Biochemist: The target is holo-[acyl-carrier-protein] synthase from an unclassified Armatimonadota bacterium: MPIVGVGTDIVEIKRIEEISKKTNRFCQRVFTPAEVEYCNSKGRARYASFAARFAAKEAIAKAIGHPLSWQDVEITATRDGKPCVQLRGRAKELAANAAIHVSLSHAKDYACAVALVEVDPKS

The starting design is an 84-residue minibinder: SEEEEEFKEALKEFEQDVKIVMLSPTILKDSGITKKEMEAIGKYVLERVKSLEVLREIVEHMAEGVEKGKLDVKKLRELVKKVQ

A model of the two together, with the target as the first chain:
């Protein structure tokens, strides 16, 4: 079960909040409809949730080592709230034989994420 | 007017994509442009562009770069020379 890539990113929550409030096009461009619905459900914590997912998408791109489309990477949650990654299109092709693991966190002013690319040894 | 409204909407779209690029370390790195350079291009276009046709070309180019996760900066600079 070799890890072949690691990525991390940190982003200021206020920067995400500011751009999101000016127009909804930022969120529509960067996040999937499911991600938008999930983050908005967090009320006052919505921008921390958006920022954490932004950082996660950046971290995943770094871990894979290729440019990715924002809409091809979706951060979902399990029933226990554990973040998971769903890949589409080119991102799915680039990571065809890999599992992508993420962890998201935030504090007062910042959100961060780590991503690991694990290759399935059978393939 | 209808054309004036299209111009304002295109400016908003441009500004949003500039901000996305500036926020994204991966786009900046993969495109070979600094945050400061992207900011300078953004300000220049927002302050000086007058042609809707030129602005549309720039918006389409920015949108493609954001969508792909990599901006062709050489082409962007060529388009920016058409401003004014």
């Amino acid at each position: 079960m070799p890890i072949v890539g690691v990525g991390t990113d940190i982003v200021e929550i206020k920067r995400i909040e500011e751009i999101s409030k000016k127009t909804n096009r930022f969120c529509q461009r960067v996040f999937t409809p499911a991600e938008v619905e999930y983050c908005n459900s967090k009320g006052r914590a919505r921008y921390a949730s958006f920022a954490a997912r932004f950082a996660a998408k950046e971290a995943i791109a770094k871990a894979i080592g290729h440019p990715l489309s924002w809409q091809d990477v979706e951060i979902t949650a399990t029933r226990d709230g554990k973040p998971c990654v769903q890949l589409r299109g080119r991102a799915k092709e680039l990571a065809a034989n890999a599992a992508i693991h993420v962890s998201l966190s935030h504090a007062k002013d910042y959100a961060c994420a780590v991503a690991l690319v694990e290759v399935d040894p059978k393939s | 007017s209808e054309e004036e409204e299209e111009f304002k909407e295109a400016l908003k779209e441009f500004e949003q994509d500039v901000k996305i690029v500036m926020l994204s370390p991966t786009i900046l790195k993969d495109s070979g442009i600094t945050k400061k350079e992207m900011e300078a291009i953004g300000k220049y276009v927002l302050e000086r562009v007058k042609s809707l046709e030129v602005l549309r070309e720039i918006v389409e180019h920015m949108a493609e770069g954001v969508e792909k996760g990599k901006l062709d900066v050489k082409k962007l600079r060529e388009l920016v020379k058409k401003v004014q």

How does it sit?

Structural biologist: Its helices 1 and 2 make most of the contact, with I20, L23 and I27 against a hydrophobic patch that includes the target's F26, F54 and W70. Binder S24 and T26 hydrogen-bond to target E58, while binder E13 and D17 pair with target R25 and R29. Every structure and change in binding here is a computer prediction, not a measurement.

Biochemist: What does I27A do in helix 2?

Structural biologist: It is predicted to be strongly deleterious. I27 rests against target W70, and with alanine the binder has no reliable placement. A methyl group is probably too small to cover that ring.

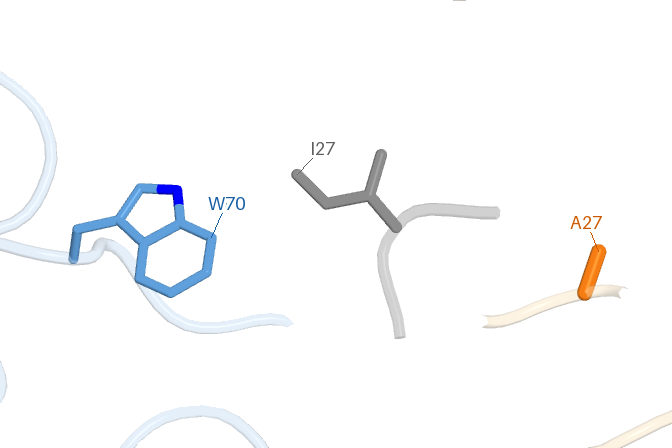
I27A overlaid on the earlier pose near target W70, with the old side chain gray, the new one orange and target residues blue. Only one of the repeated predictions is pictured each time, with dashes for its possible hydrogen bonds; the text counts only contacts that most of the models share.

Biochemist: And Q16Y+P25R+K35E+E67G?

Structural biologist: The modelled interaction gets much weaker, with no dependable pose. Originally Q16 touches target I19 and T23, P25 meets target E58 and K62, K35 lies near target R15, and E67 has a backbone hydrogen bond with target S69. No single mutation can be blamed.

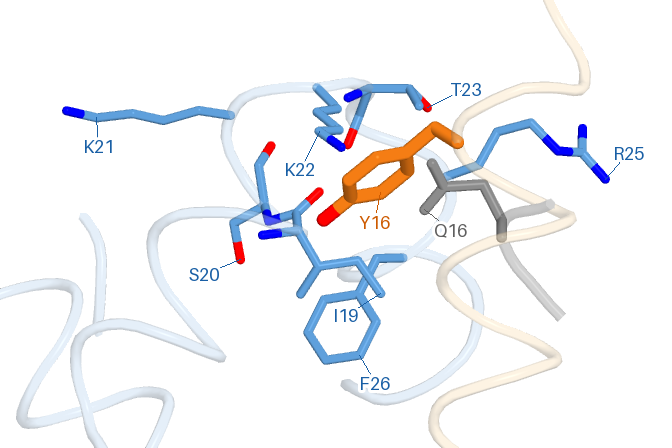
Q16Y overlaid on the earlier pose near target I19, K22 and T23.

Biochemist: What about D30F, in helix 2?

Structural biologist: It is expected to enhance affinity greatly, and becomes the current lead. Aspartate reaches only target P67, whereas phenylalanine lies across G65, H66 and P67 of that loop. The ring probably buries more surface without the cost of stripping water from a charge.

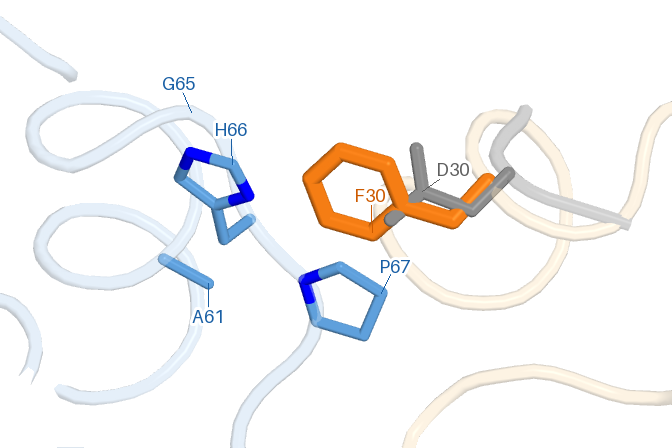
D30F beside target G65, H66 and P67.

Biochemist: How does A63E+E67D fare in helix 4?

Structural biologist: It is predicted to be beneficial and takes over as the current lead. Backbone hydrogen bonds with target R29 and S69 give way to salt bridges, E63 with target R25 and D67 with target R29. Acids suit these arginines, though the two contributions can't be separated.

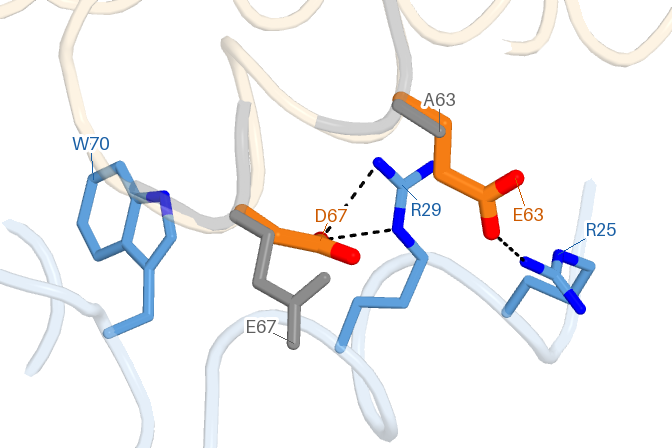
A63E and E67D near target R25, R29 and W70.

Biochemist: And I20W+F30Q?

Structural biologist: That mutant is inferior by the score. Tryptophan extends position 20 from target F26 to R29, V30, F54 and W70, but glutamine at 30 keeps only target P67. Lost loop coverage may outweigh the gain, or tryptophan may itself fit poorly.

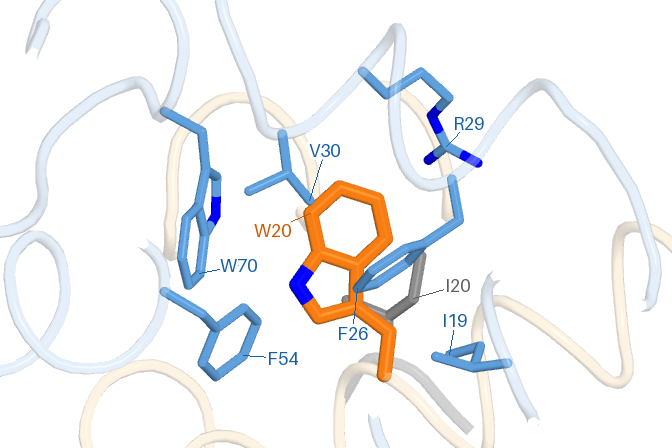
I20W among target F26, R29, V30, F54 and W70.

Biochemist: What happens with D17L+I20H+E64K+D67E?

Structural biologist: The modelled interaction gets stronger, making this the current lead. Where I20 meets only target F26, histidine also reaches F54 and W70 and hydrogen-bonds to R29, plausibly suiting a site both aromatic and polar. Positions 17 and 67 give up their salt bridges to that arginine, and binder Q16 hydrogen-bonds to it instead. E67 now bonds backbone to backbone with target W70, while position 64 still has no lasting contact. The credit belongs to the set.

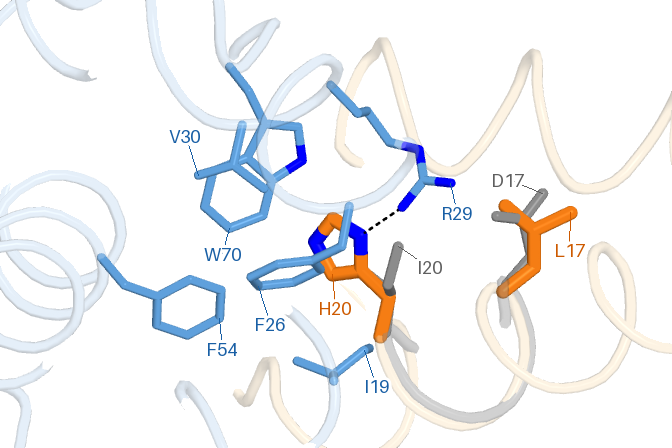
I20H and D17L near target F26, R29, F54 and W70.

Biochemist: And L17D+H20I+F30D+E63A, which restores starting residues?

Structural biologist: It is predicted to be very harmful. D17 regains its salt bridge to target R29, but I20 keeps only target F26, D30 keeps only target P67, and A63 cannot pair with target R25. The recovered charge pair apparently can't compensate.

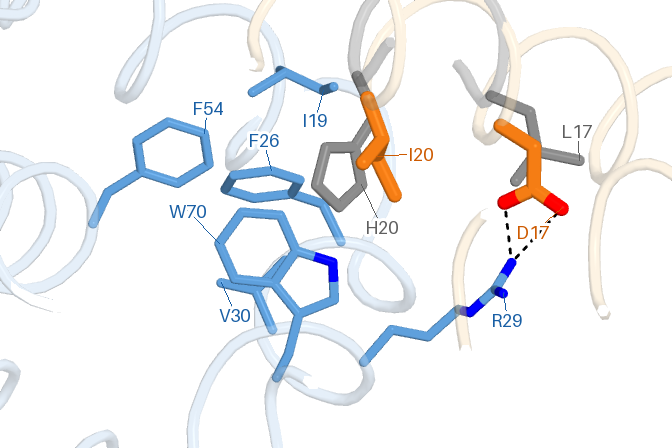
H20I and L17D near target F26, R29, F54 and W70.

Biochemist: What does R56Q+K70R do?

Structural biologist: It is predicted to be neutral, so the current lead stays. Position 56 in helix 4 has no stable contact either way, and arginine at loop position 70 leans on target P67 as lysine does.

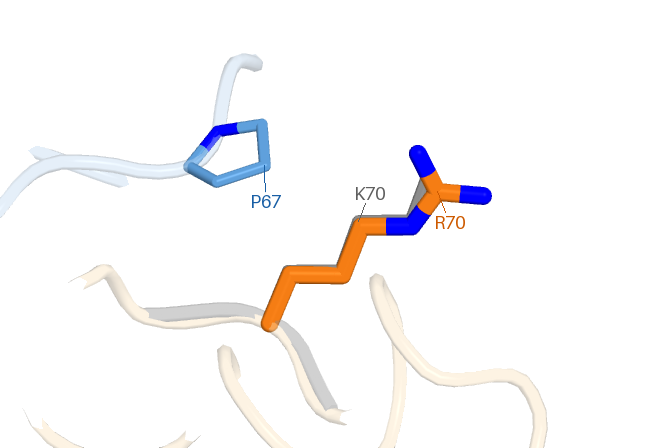
K70R beside target P67.

Biochemist: And L17I, in helix 1?

Structural biologist: It is predicted to be harmless, but isn't carried forward. These similarly sized side chains both just graze target R29. Binder E13 loses its salt bridge to target R25, suggesting that pair is dispensable.

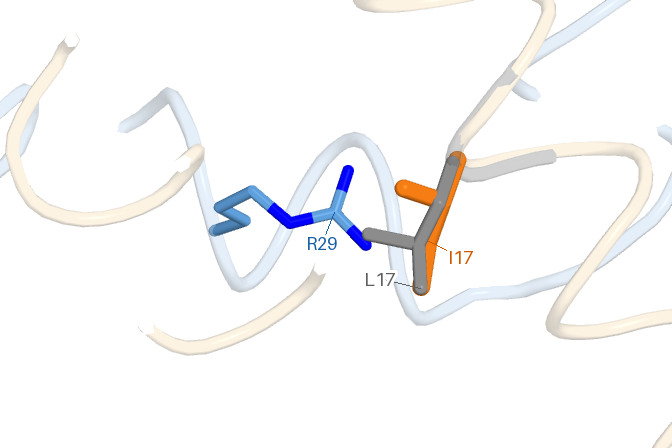
L17I beside target R29.

Biochemist: How about F30T+E67A?

Structural biologist: It is expected to reduce affinity sharply. The binder docks differently, with T30 off the target loop that F30 covers, and A67 against target F54 instead of bonded to W70. Either mutation could drive the move.

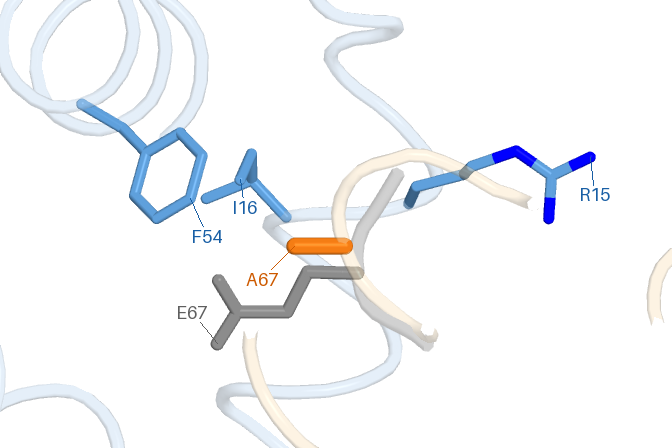
E67A near target R15, I16 and F54, with the old binder overlaid on the new pose.

Biochemist: And L17Y?

Structural biologist: It is far inferior by the score. Leucine only brushes target R29, yet tyrosine leaves no trustworthy pose. The ring may crowd that arginine, but the contacts don't establish why.

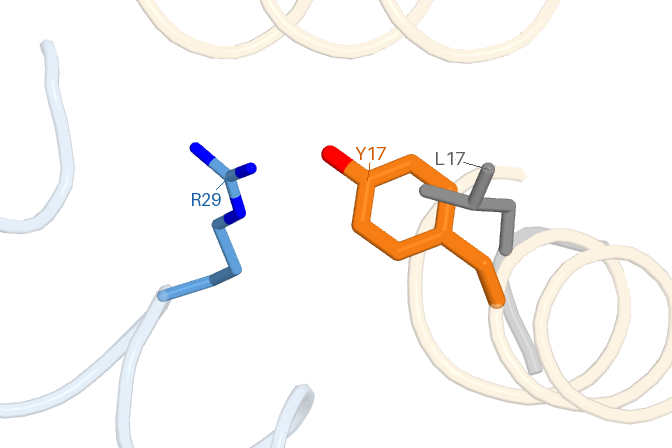
L17Y beside target R29.

Biochemist: What about L17K+F30Y?

Structural biologist: The modelled interaction gets much weaker. Y30 keeps phenylalanine's loop coverage and adds hydrogen bonds to the backbone of target A61 and H66. However, K17 puts positive charge beside target R29, which loses its hydrogen bonds to binder Q16 and H20. Repulsion is a plausible cause, though tyrosine isn't tested alone.

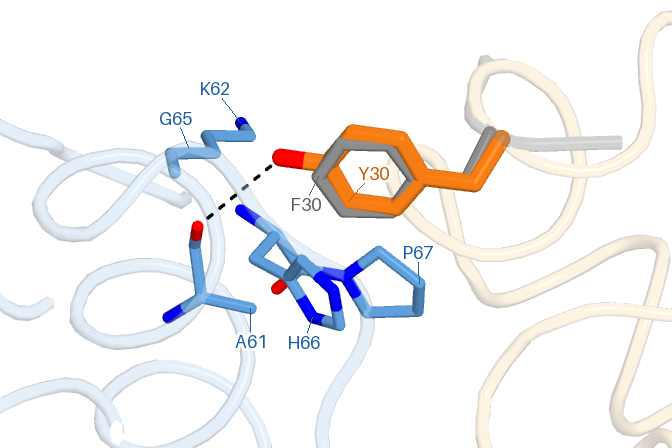
F30Y near target A61, G65, H66 and P67.

Biochemist: And E67I?

Structural biologist: It is predicted to be highly deleterious. The backbone bond to target W70 disappears, and in a different pose isoleucine sits among target V11, I16, I19, F26 and F54. A hydrophobic residue here may draw helix 4 toward the patch that helix 1 normally covers.

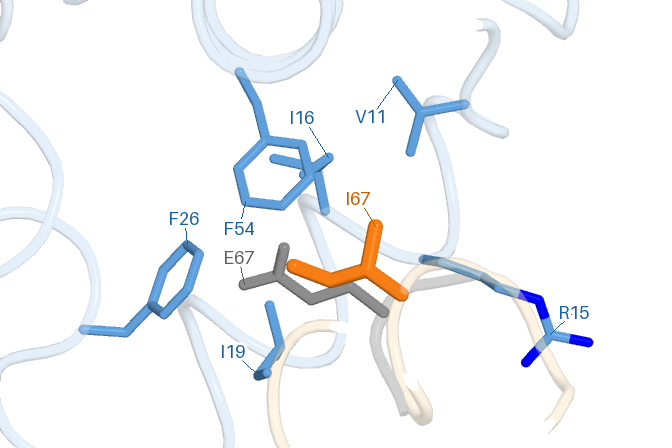
E67I among target V11, I16, I19, F26 and F54, with the old binder overlaid on the new pose.

Biochemist: How does Q16M+S24R+P25G+V66I fare?

Structural biologist: It is predicted to be harmful. M16 lies against target K22 and T23 without glutamine's hydrogen bond to R29. R24 trades serine's bond to target E58 for packing there and on F54 and W70, while G25 bonds to E58 through its backbone. I66 retains little of valine's contact with target R29, and binder H20 loses its bond there too. That thinner polar network may be the cost.

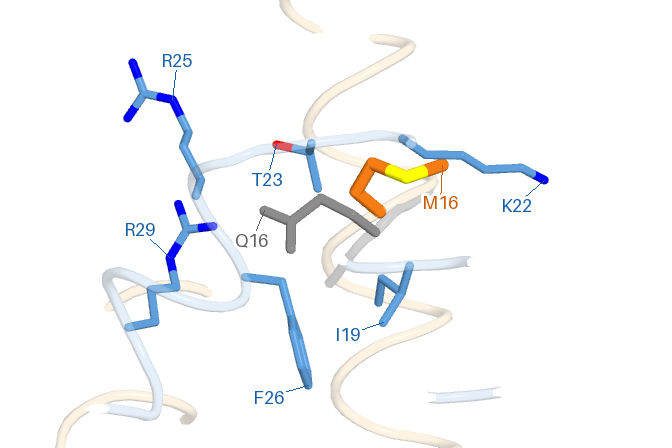
Q16M near target I19, K22, T23 and R29.

Biochemist: And I27Y+K35R+E63L+V66L?

Structural biologist: It is expected to reduce affinity substantially. Y27 loses isoleucine's contact with target W70, and position 35 stays out of steady contact. Both leucines touch target R29, but the E63 salt bridge to target R25 and the V66 backbone bond to W70 are gone. Any of these losses could matter.

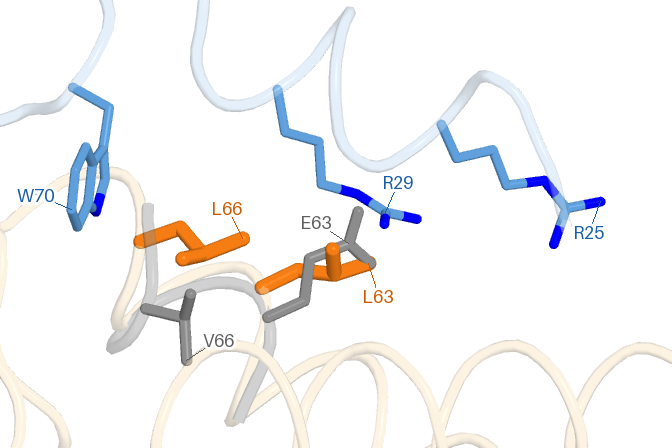
V66L and E63L near target R25, R29 and W70.

Biochemist: What does P25V do?

Structural biologist: The modelled interaction gets far weaker, and no pose is credible. Proline sits against target E58 at the start of binder helix 2. Its rigidity may position the neighbouring S24 and T26 for their hydrogen bonds.

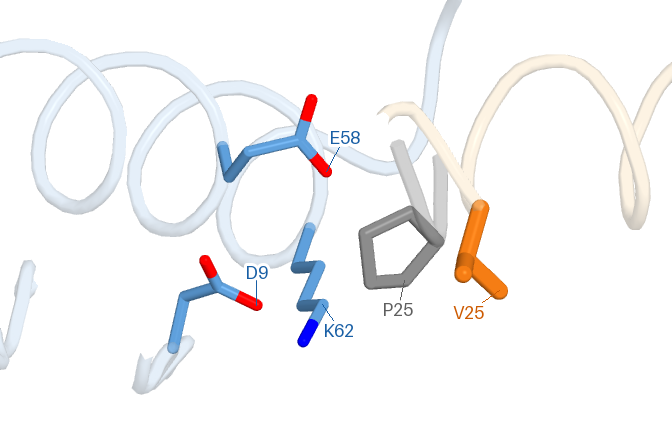
P25V overlaid on the earlier pose near target D9, E58 and K62.

Biochemist: And V66N, in helix 4?

Structural biologist: It is predicted to be neutral and isn't kept. Asparagine gives up valine's packing on target R29 but retains the backbone bond to target W70, so that packing seems optional.

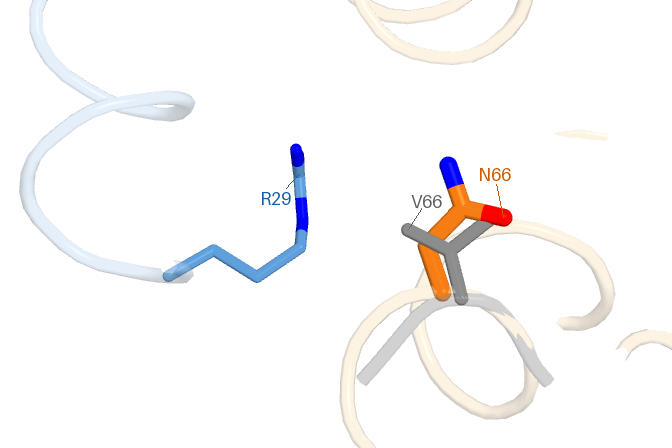
V66N beside target R29.

Biochemist: What about H20P+K64D?

Structural biologist: It is much inferior by the score. Proline scarcely reaches target F26, histidine's other contacts vanish, and the pose shifts. Position 64 has no steady contact either way, so proline, which also disrupts helices, is the likelier cause.

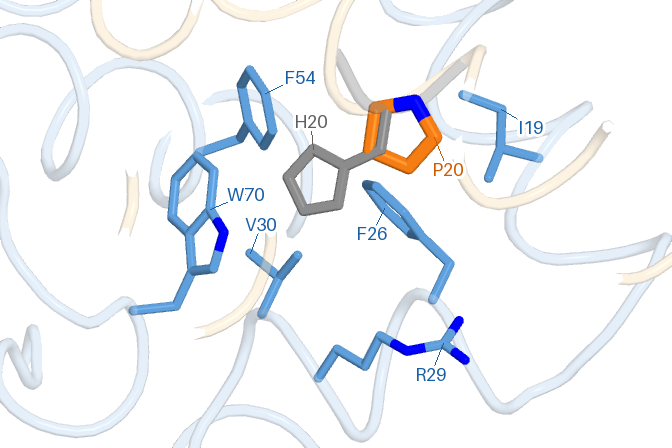
H20P near target F26, R29, F54 and W70.

Biochemist: And Q16E+L17Y+F30H+E67Y?

Structural biologist: It is predicted to be severely deleterious, with no convincing placement. It alters residues that meet the target's R29, W70 and G65–P67 loop. L17Y has this effect alone, so little can be said about the others.

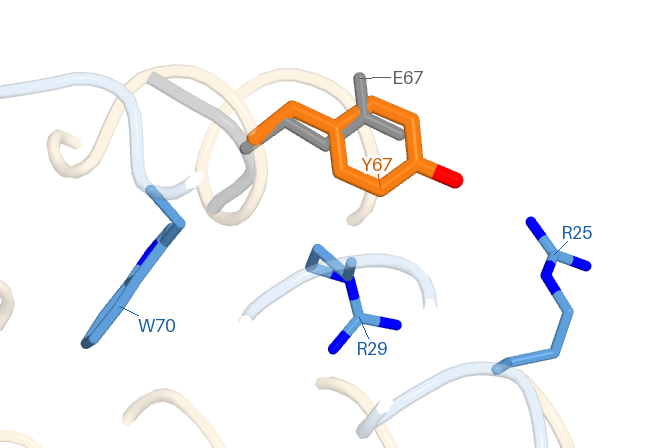
E67Y overlaid on the earlier pose near target R25, R29 and W70.

Biochemist: Which design comes out best?

Structural biologist: The current lead, D17L+I20H+D30F+A63E+E64K relative to the start, is far superior to that start by the score and has a confidently predicted interface: SEEEEEFKEALKEFEQLVKHVMLSPTILKFSGITKKEMEAIGKYVLERVKSLEVLREIVEHMEKGVEKGKLDVKKLRELVKKVQ

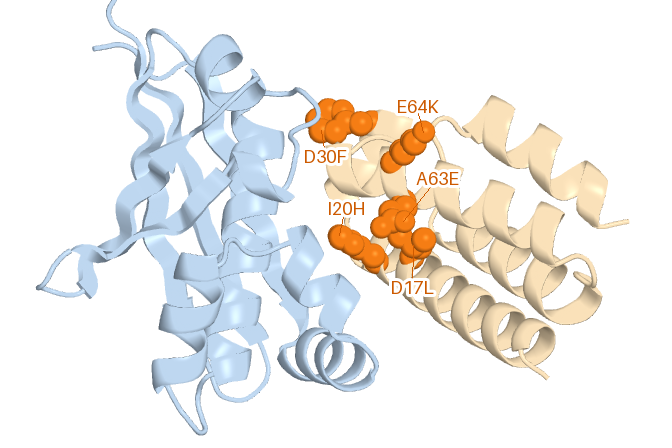
The final complex, with the target pale blue, the binder pale orange and side chains that differ from the start as orange spheres.

Biochemist: So what does this target want from a binder?

Structural biologist: The predictions favor phenylalanine at binder position 30 over the target's G65–P67 loop, isoleucine at 27 against target W70, and proline at 25 between the S24 and T26 that bond to target E58. Binder L23 covers the hydrophobic patch, though it is never varied. With evidence only from combined mutations, they also favor histidine at 20 and glutamine at 16 bonding to target R29, and glutamate at 63 facing target R25. Position 17 suits leucine or isoleucine, 67 suits an acid, and 56, 66 and 70 tolerate some change. They disfavor shrinking 27, valine at 25, tyrosine at 17 and a hydrophobic residue at 67, and probably also proline at 20 or positive charge beside target R29.